# Reshaping a helical minibinder against an endosialidase

The starting design was a 73-residue minibinder that laid two helices against an endosialidase from Cellulosilyticum. Helix 1 followed the target's strands around Val107 and Ser121. Helix 2 covered the target's Leu61 and Pro62 and offered acidic side chains to a cluster of lysines. All structures and binding outcomes here were computed, and none was measured.

Target sequence: MAVVNEIIRVEENGALSFGNYELQEKTKVVDFEVEGRFYKAKTFYEVTKLKRDGALVYESLPGTAVHQFKVTDNGVSFEVEGNGSSQITMELEPATDYKLIISDVTVGNIRSTVSGKLSFSVDCAKEAQTVEIKKVK

Starting binder: NKAYYRLINIHNIKANIPQERFDPIYESILEASGGKMSEDEIEKLEDFFYKIRYKFFKILQKIFKKLKRIILQ

Modelled complex:
């Protein structure tokens, strides 16, 4: 895993990779088009943020690098690295229960807000972590 | 070790920044603007709120580091 020097790229399998938490100054890529959707990525040591068509997709505090960000049938998966612990906020389906799995450990269930926001923390101090978020049926 | 799993759960899920407290304020400001805020103005508003959330997160991380030391001693 490494920071995403292009700020955002599309991987060969169609997944997104984005973020460079090593940057000292805020850096943005705007109007990054993938399959008719327009992304804006903003990243540096304080924050990594991705929007699609103006809506939040991912935000971390402090900044992170994200690899293989995929929307699945019932959720989202990605790999994340950073300098330590980061709080991640995503926008998913409103008022919906999700199961959170970090590096193959089921951590528990969390419920998105009425606006669809879901927040959790991941500790990347020793190594990058995998995150899976699955809708609870 | 049950204590370690509970610390993981607290760190990952229960120590959430209080999004529910800030979202209504943010939404109210957007509604009061009547859709007249530029994209730059919206970004500045979002930056204001994320900086507050970041300060809270840093405080929580210091607390959880101390708890981790106590549990794992």
């Amino acid at each position: 895993m490494a920071v995403v020097n292009e700020i955002i790229r599309v991987e060969e399998n169609g997944a997104l990779s984005f973020g460079n938490y090593e940057l000292q100054e805020k850096t943005k890529v705007v109007d990054f088009e993938v399959e008719g959707r327009f992304y804006k990525a903003k990243t540096f040591y304080e924050v990594t943020k991705l929007k699609r068509d103006g809506a939040l997709v991912y935000e971390s505090l402090p900044g992170t690098a994200v690899h293989q960000f995929k929307v699945t049938d019932n959720g989202v998966s990605f790999e994340v690295e950073g300098n330590g612990s980061s709080q991640i906020t995503m926008e998913l389906e409103p008022a919906t229960d999700y199961k959170l799995i970090i590096s193959d450990v089921t951590v528990g269930n969390i419920r998105s807000t009425v606006s669809g926001k879901l927040s959790f923390s991941v500790d990347c101090a020793k190594e990058a972590q995998t995150v899976e978020i699955k809708k609870v049926k | 070790n049950k204590a370690y799993y509970r610390l993981i759960n607290i760190h990952n899920i229960k120590a959430n920044i209080p999004q529910e407290r800030f979202d209504p304020i943010y939404e109210s400001i957007l509604e009061a603007s009547g859709g007249k805020m530029s994209e730059d103005e919206i970004e500045k508003l979002e930056d204001f709120f994320y900086k507050i959330r970041y300060k809270f997160f840093k405080i929580l991380q210091k607390i959880f580091k101390k708890l981790k030391r106590i549990i794992l001693q």

## The target's strands and Leu61

The first candidate changed tyrosine 5 to methionine, glutamate 46 to tryptophan and glutamine 61 to tyrosine. The short version: likely much worse binding. No reliable placement emerged, and the starting design stayed. Binder Tyr5 had only grazed target Val105, but Glu46 had formed salt bridges with target Lys49 and Lys51, and Gln61 had hydrogen-bonded to target Ser85. Trading a paired charge for a bulky ring was one plausible cost.

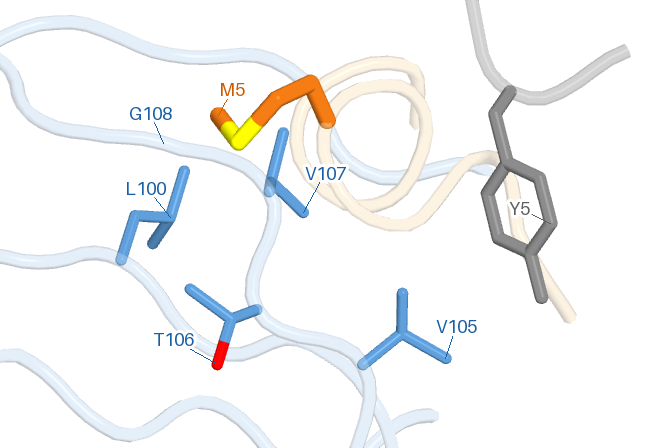
Tyrosine 5 to methionine, overlaid on the earlier pose near target Val105 and Val107, with the old side chain gray, the new one orange and target residues blue. Throughout, dashed lines are the polar contacts of just the one model drawn; the discussion ignores those that don't recur across predictions.

Next came isoleucine 8 to tyrosine, asparagine 16 to glutamine and lysine 65 to arginine. The predicted verdict was an improved binder, which became the best design so far. Where Ile8 had brushed target Val107, tyrosine lay against it and hydrogen-bonded to the backbone of target Ser121. Binder Gln16 kept asparagine's bond to the target's Ser119 backbone and also reached Ile110, Leu118 and the Arg111 backbone. Position 65 made no lasting contact, so the longer reach at 8 and 16 was the likelier explanation.

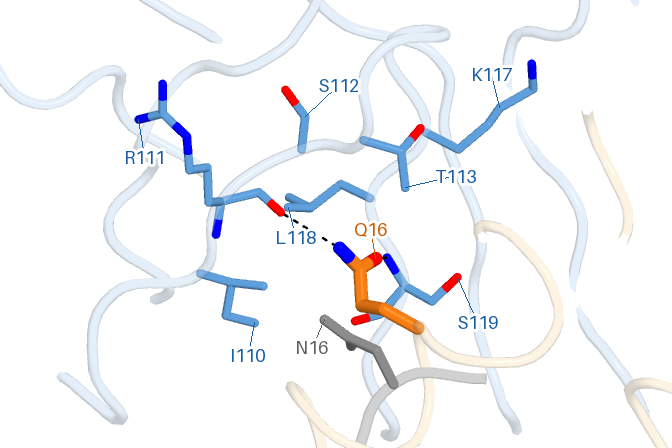
Asparagine 16 to glutamine near target Ile110, Arg111 and Ser119, with the old binder overlaid on the new pose.

Tyrosine 50 to alanine and glutamine 73 to asparagine, checked in silico, looked like a large upgrade, and both were kept. Binder Ala50 still touched target Leu61, while position 73 remained off the interface. Binder Asp47 gained a salt bridge to target Lys49, and Asp23 met target Lys117. Removing the ring may have let the helices settle more comfortably.

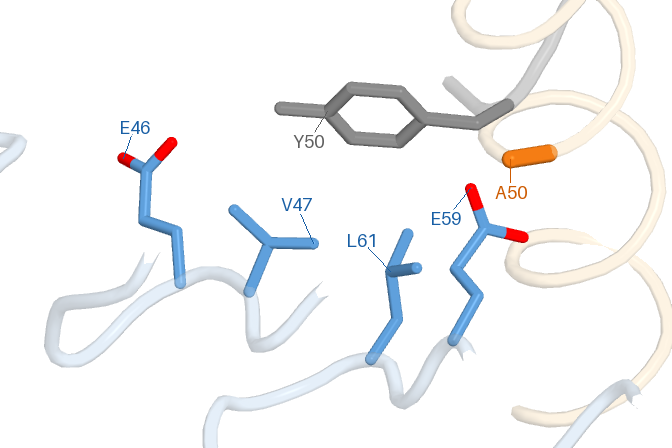
Tyrosine 50 to alanine, beside target Val47, Glu59 and Leu61.

## The Ser115 loop, the lysines and Phe120

With alanine 15 to histidine and aspartate 23 to tyrosine, affinity was estimated to be far below that of the best design so far. Binder His15 exchanged alanine's contact with target Ser119 for a hydrogen bond to Ser121. Binder Tyr23 bonded to target Ser115 and Lys117, but lost aspartate's bond to Thr113 and its negative charge beside the lysine. Binder Gln16 also lost a backbone pairing with target Ser119. Neither change was kept.

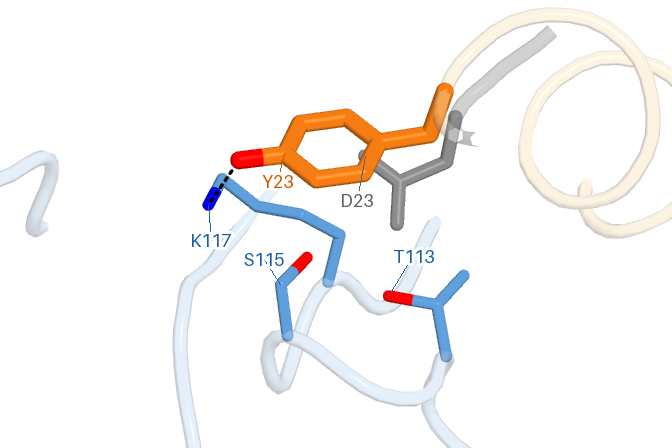
Aspartate 23 to tyrosine, near target Thr113, Ser115 and Lys117.

For isoleucine 13 to glutamine with glutamate 43 to arginine, the forecast was much worse binding. The candidate found no dependable position and was dropped. Binder Ile13 had made a hydrophobic contact with target Ile110, and Glu43 had paired with target Lys40 and Lys42. Arginine would be expected to repel those lysines, though the polar glutamine could also have hurt.

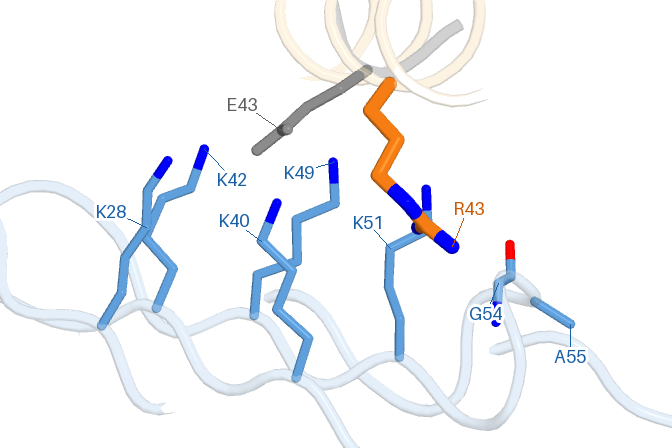
Glutamate 43 to arginine, overlaid on the earlier pose among target Lys28, Lys40 and Lys42.

Alanine 15 to leucine with glutamine 61 to valine was predicted to give an improved binder, and both changes were carried forward. Leu15 rested on the target's Phe120 and Ser121, where alanine had met Ser119 and Phe120, offering more nonpolar surface to an aromatic neighbour. Binder Val61 gave up only a faint contact with target Ser85. Binder Tyr5 also settled against target Val105 and Val107, and Tyr8 against Ile102.

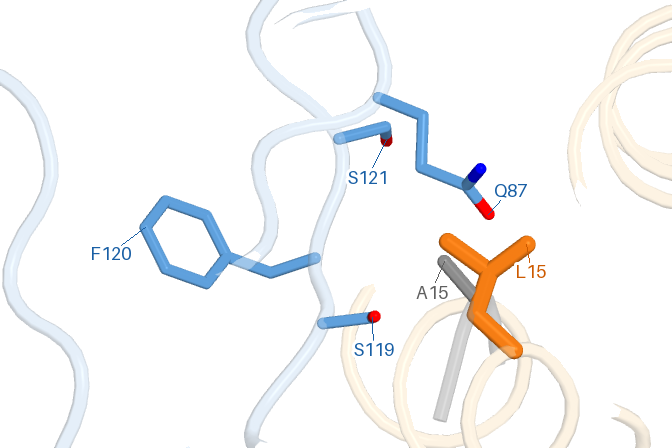
Alanine 15 to leucine, beside target Ser119, Phe120 and Ser121.

## The interface and its surroundings

Phenylalanine 48 to isoleucine with leucine 72 to asparagine looked like a large downgrade in the model and was set aside. Neither position held the target before or after. Binder Tyr5 lost target Val107 and Gln16 rearranged its contacts, but this hardly explained the drop. The changes may have disturbed the binder's own fold.

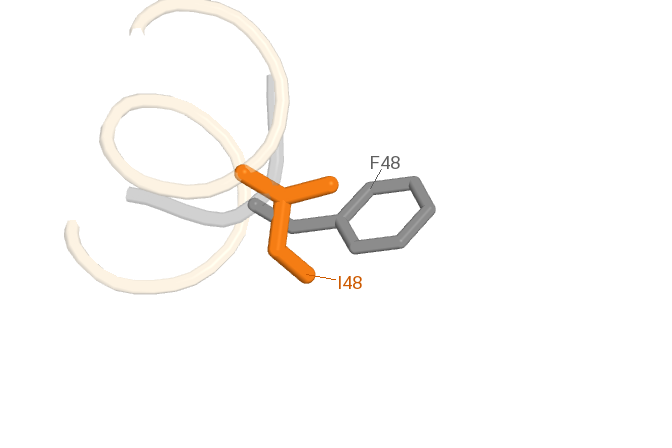
Phenylalanine 48 to isoleucine, with no target residue close enough to draw.

Alanine 3 to leucine and lysine 44 to glutamate gave an estimated affinity far below that of the best design so far. Both positions stayed off the interface, yet the binder moved. Its Tyr8 lost target Ile102 and the bond to the Ser121 backbone. The contacts did not reveal what caused the movement, and the pair was discarded.

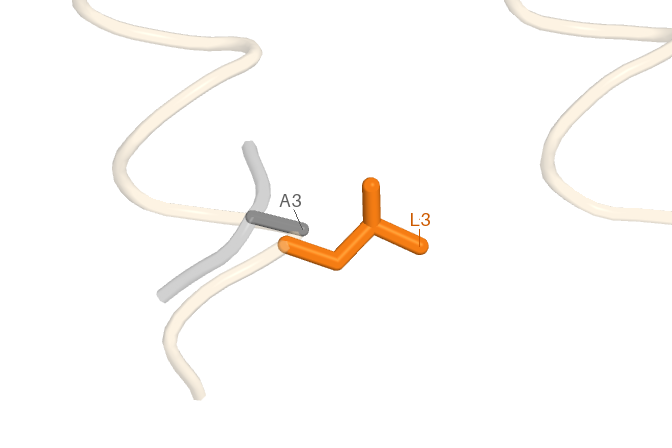
Alanine 3 to leucine, with no target residue within drawing range.

Another candidate combined aspartate 23 to tyrosine with tyrosine 54 to proline. In brief, binding was likely much worse, and it was not kept. No convincing complex was modelled. Binder Asp23 had bonded to target Thr113 and Ser115, and Tyr54 had covered target Leu61 and Pro62. Proline lacks both the aromatic ring and a backbone amide hydrogen, so it may also have distorted helix 2.

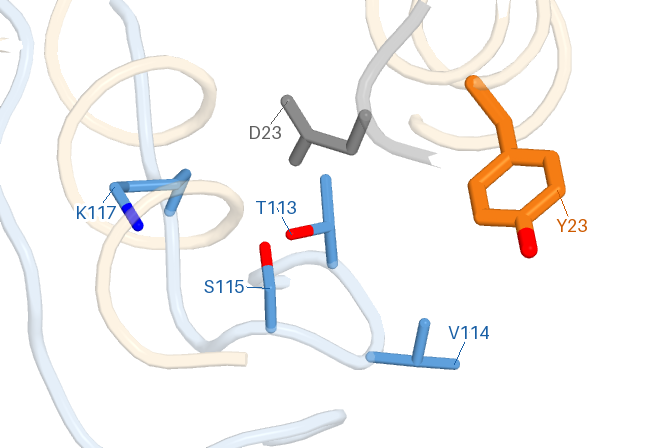
Aspartate 23 to tyrosine, overlaid on the earlier pose near target Thr113, Ser115 and Lys117.

## Around the target's Ser119 and Pro62

For asparagine 12 to tyrosine with glutamine 16 to serine, the computed verdict was a badly impaired binder, and both were dropped. Asn12 had touched target Phe120 and bonded to the Ser121 backbone, whereas tyrosine bonded to target Ser85 in a displaced pose. Binder Ser16 touched target Gln87 and Ser119 without glutamine's backbone bond. Those amide side chains may have held helix 1 in register.

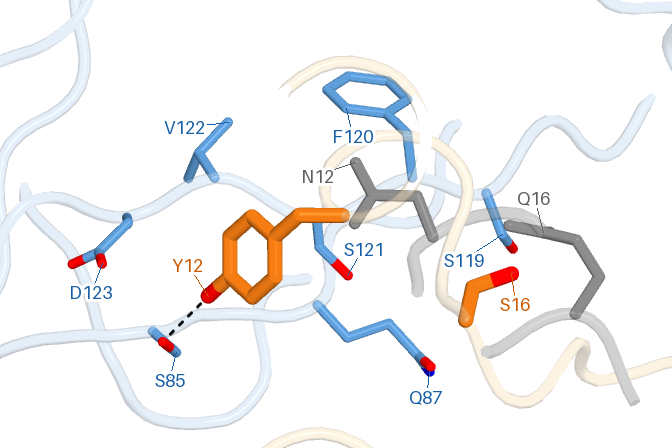
Asparagine 12 to tyrosine and glutamine 16 to serine near target Ser85, Ser119 and Ser121, with the old binder overlaid on the new pose.

Leucine 15 to glutamine with alanine 50 to leucine looked like a steep downgrade in silico. The candidate could not be placed reliably and was abandoned. Glutamine put a polar group where leucine had met target Phe120, while Leu50 restored bulk beside target Leu61. Either could have hurt, consistent with the earlier histidine at 15 and tyrosine at 50.

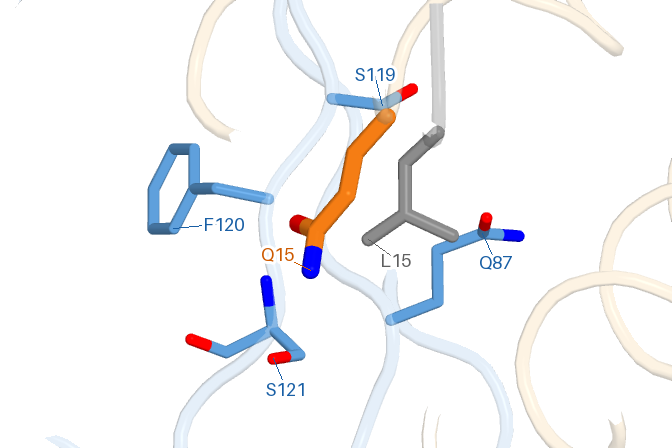
Leucine 15 to glutamine, overlaid on the earlier pose beside target Phe120 and Ser121.

With glutamine 16 to isoleucine and arginine 53 to tyrosine, estimated affinity fell far below that of the best design so far. The docking was uncertain, and neither change survived. Isoleucine's side chain could not reproduce glutamine's hydrogen bond to the target's Ser119 backbone, and tyrosine could not replace arginine's salt bridge with target Glu59.

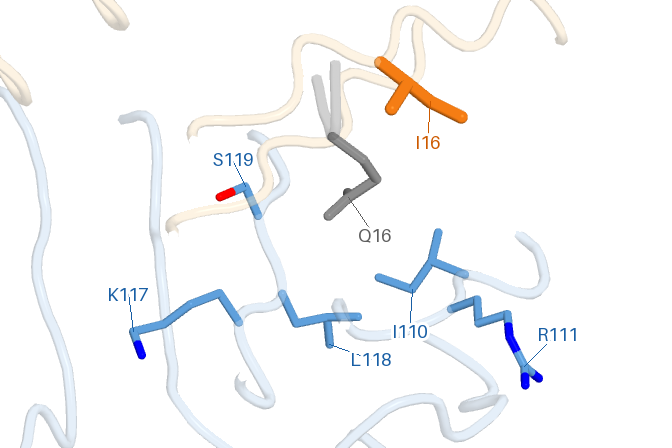
Glutamine 16 to isoleucine, near target Ile110, Leu118 and Ser119.

Tyrosine 5 to tryptophan came with tyrosine 54 to tryptophan. The upshot was likely much worse binding, so both tyrosines stayed. Binder Trp5 left the target's Val105 and Val107 for Asp123, a less natural partner for a large nonpolar ring. Binder Trp54 kept target Leu61 and Pro62 and added Gln87, but binder Phe57 lost target Ser85, perhaps through crowding.

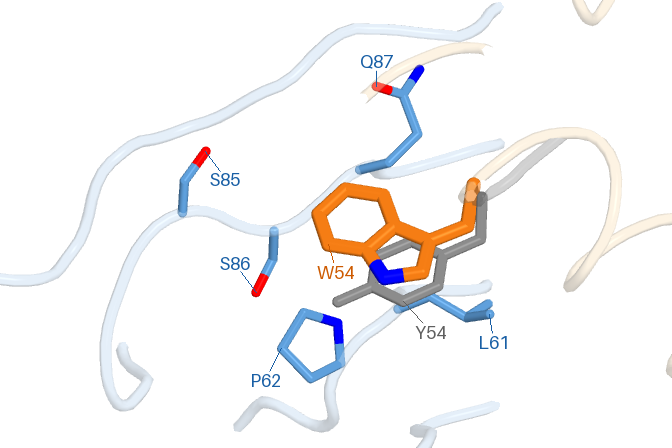
Tyrosine 54 to tryptophan, beside target Leu61, Pro62 and Gln87.

## The lysine cluster and the middle of helix 1

Glutamate 20 to aspartate with glutamate 43 to aspartate was predicted to impair the binder severely and was not retained. Position 20 only skimmed target Thr113 either way. Binder Glu43 had bridged target Lys28, Lys40 and Lys42, while the shorter aspartate paired with Lys40, Lys49 and Lys51. The binder shifted, and its Tyr5 left target Val105 and Val107. Reach apparently mattered as well as charge.

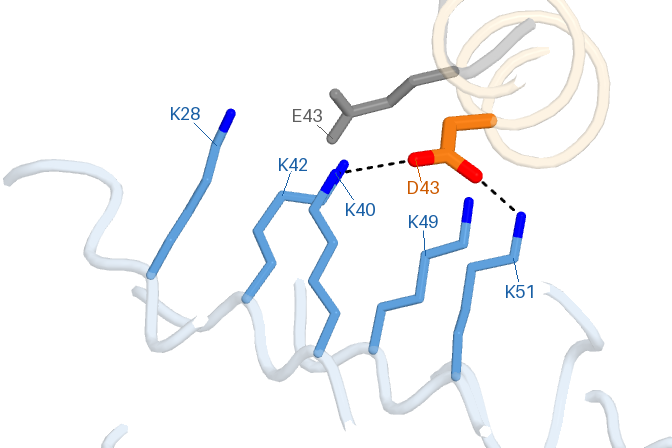
Glutamate 43 to aspartate, among target Lys28, Lys40, Lys42, Lys49 and Lys51.

Glutamine 16 to histidine with tyrosine 54 to isoleucine was modelled as a large downgrade and was dropped. Binder His16 touched target Ser119 and Phe120 but lacked glutamine's backbone bond. Binder Ile54 kept target Leu61 but traded Pro62 for the target's Glu46. The binder slid, pulling its Tyr8 off target Ile102 and Val107, perhaps because both helices had lost a foothold.

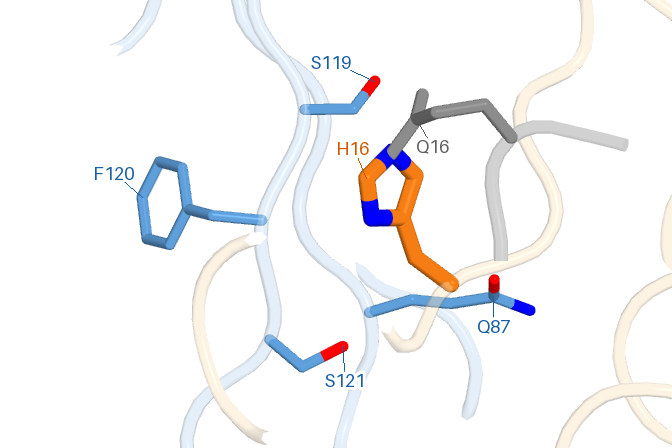
Glutamine 16 to histidine near target Ser119 and Phe120, with the old binder overlaid on the new pose.

With isoleucine 17 to lysine and proline 18 to valine, affinity was estimated to be higher than that of the best design so far, and both were kept. Neither position held the target before or after. Neighbouring Gln16, however, gained target Ile110 and bonds to the Arg111 and Lys117 backbones. Removing proline may have steadied helix 1, although similar Gln16 bonds had appeared in a poorer candidate and could not alone explain the gain.

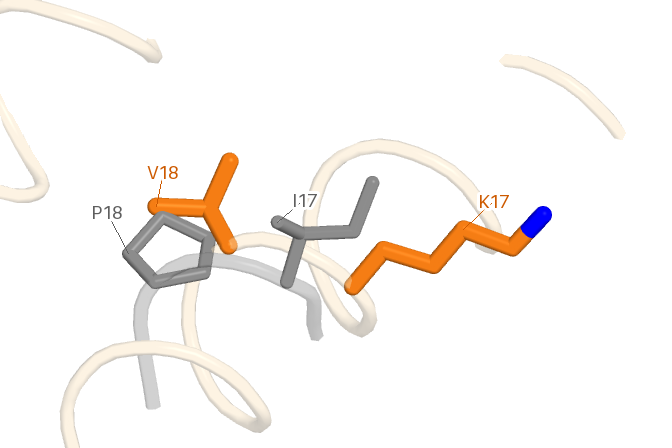
Isoleucine 17 to lysine and proline 18 to valine, with no target residue close enough to draw.

## What the target wants

That candidate was the best overall, with a confidently modelled interface and much stronger predicted binding than the start. It carried Tyr8, Leu15, Gln16, Lys17, Val18, Ala50, Val61, Arg65 and Asn73.

Final binder: NKAYYRLYNIHNIKLQKVQERFDPIYESILEASGGKMSEDEIEKLEDFFAKIRYKFFKILVKIFRKLKRIILN

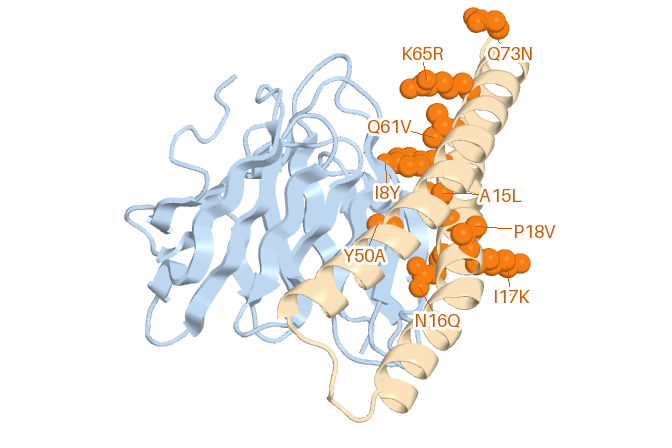
The final complex, with the target pale blue, the binder pale orange and side chains that differ from the start as orange spheres.

Because changes always came in groups, individual preferences remained inferences. On helix 1, the predictions favored tyrosines at 5 and 8 over the target's Val105, Ile102 and Val107, and leucine at 15 against its Phe120. They favored amides, Asn12 and Gln16, for bonding to the target's backbone, and Asp23 beside its Thr113, Ser115 and Lys117.

On helix 2, they favored Glu43, Glu46 and Asp47 facing the target's lysines, and Arg53 opposite its Glu59. A small Ala50 and an aromatic Tyr54 suited the target's Leu61 and Pro62, with binder Phe57 lying across target Ser85 to Gln87.

The predictions argued against reversing or shortening the acid at 43, adding bulk at 50, placing polar side chains at 15, trading away Gln16's reach and hydrogen bonding, or putting proline within the helices. Even positions away from the target called for care, since changes there accompanied both predicted gains and large predicted losses.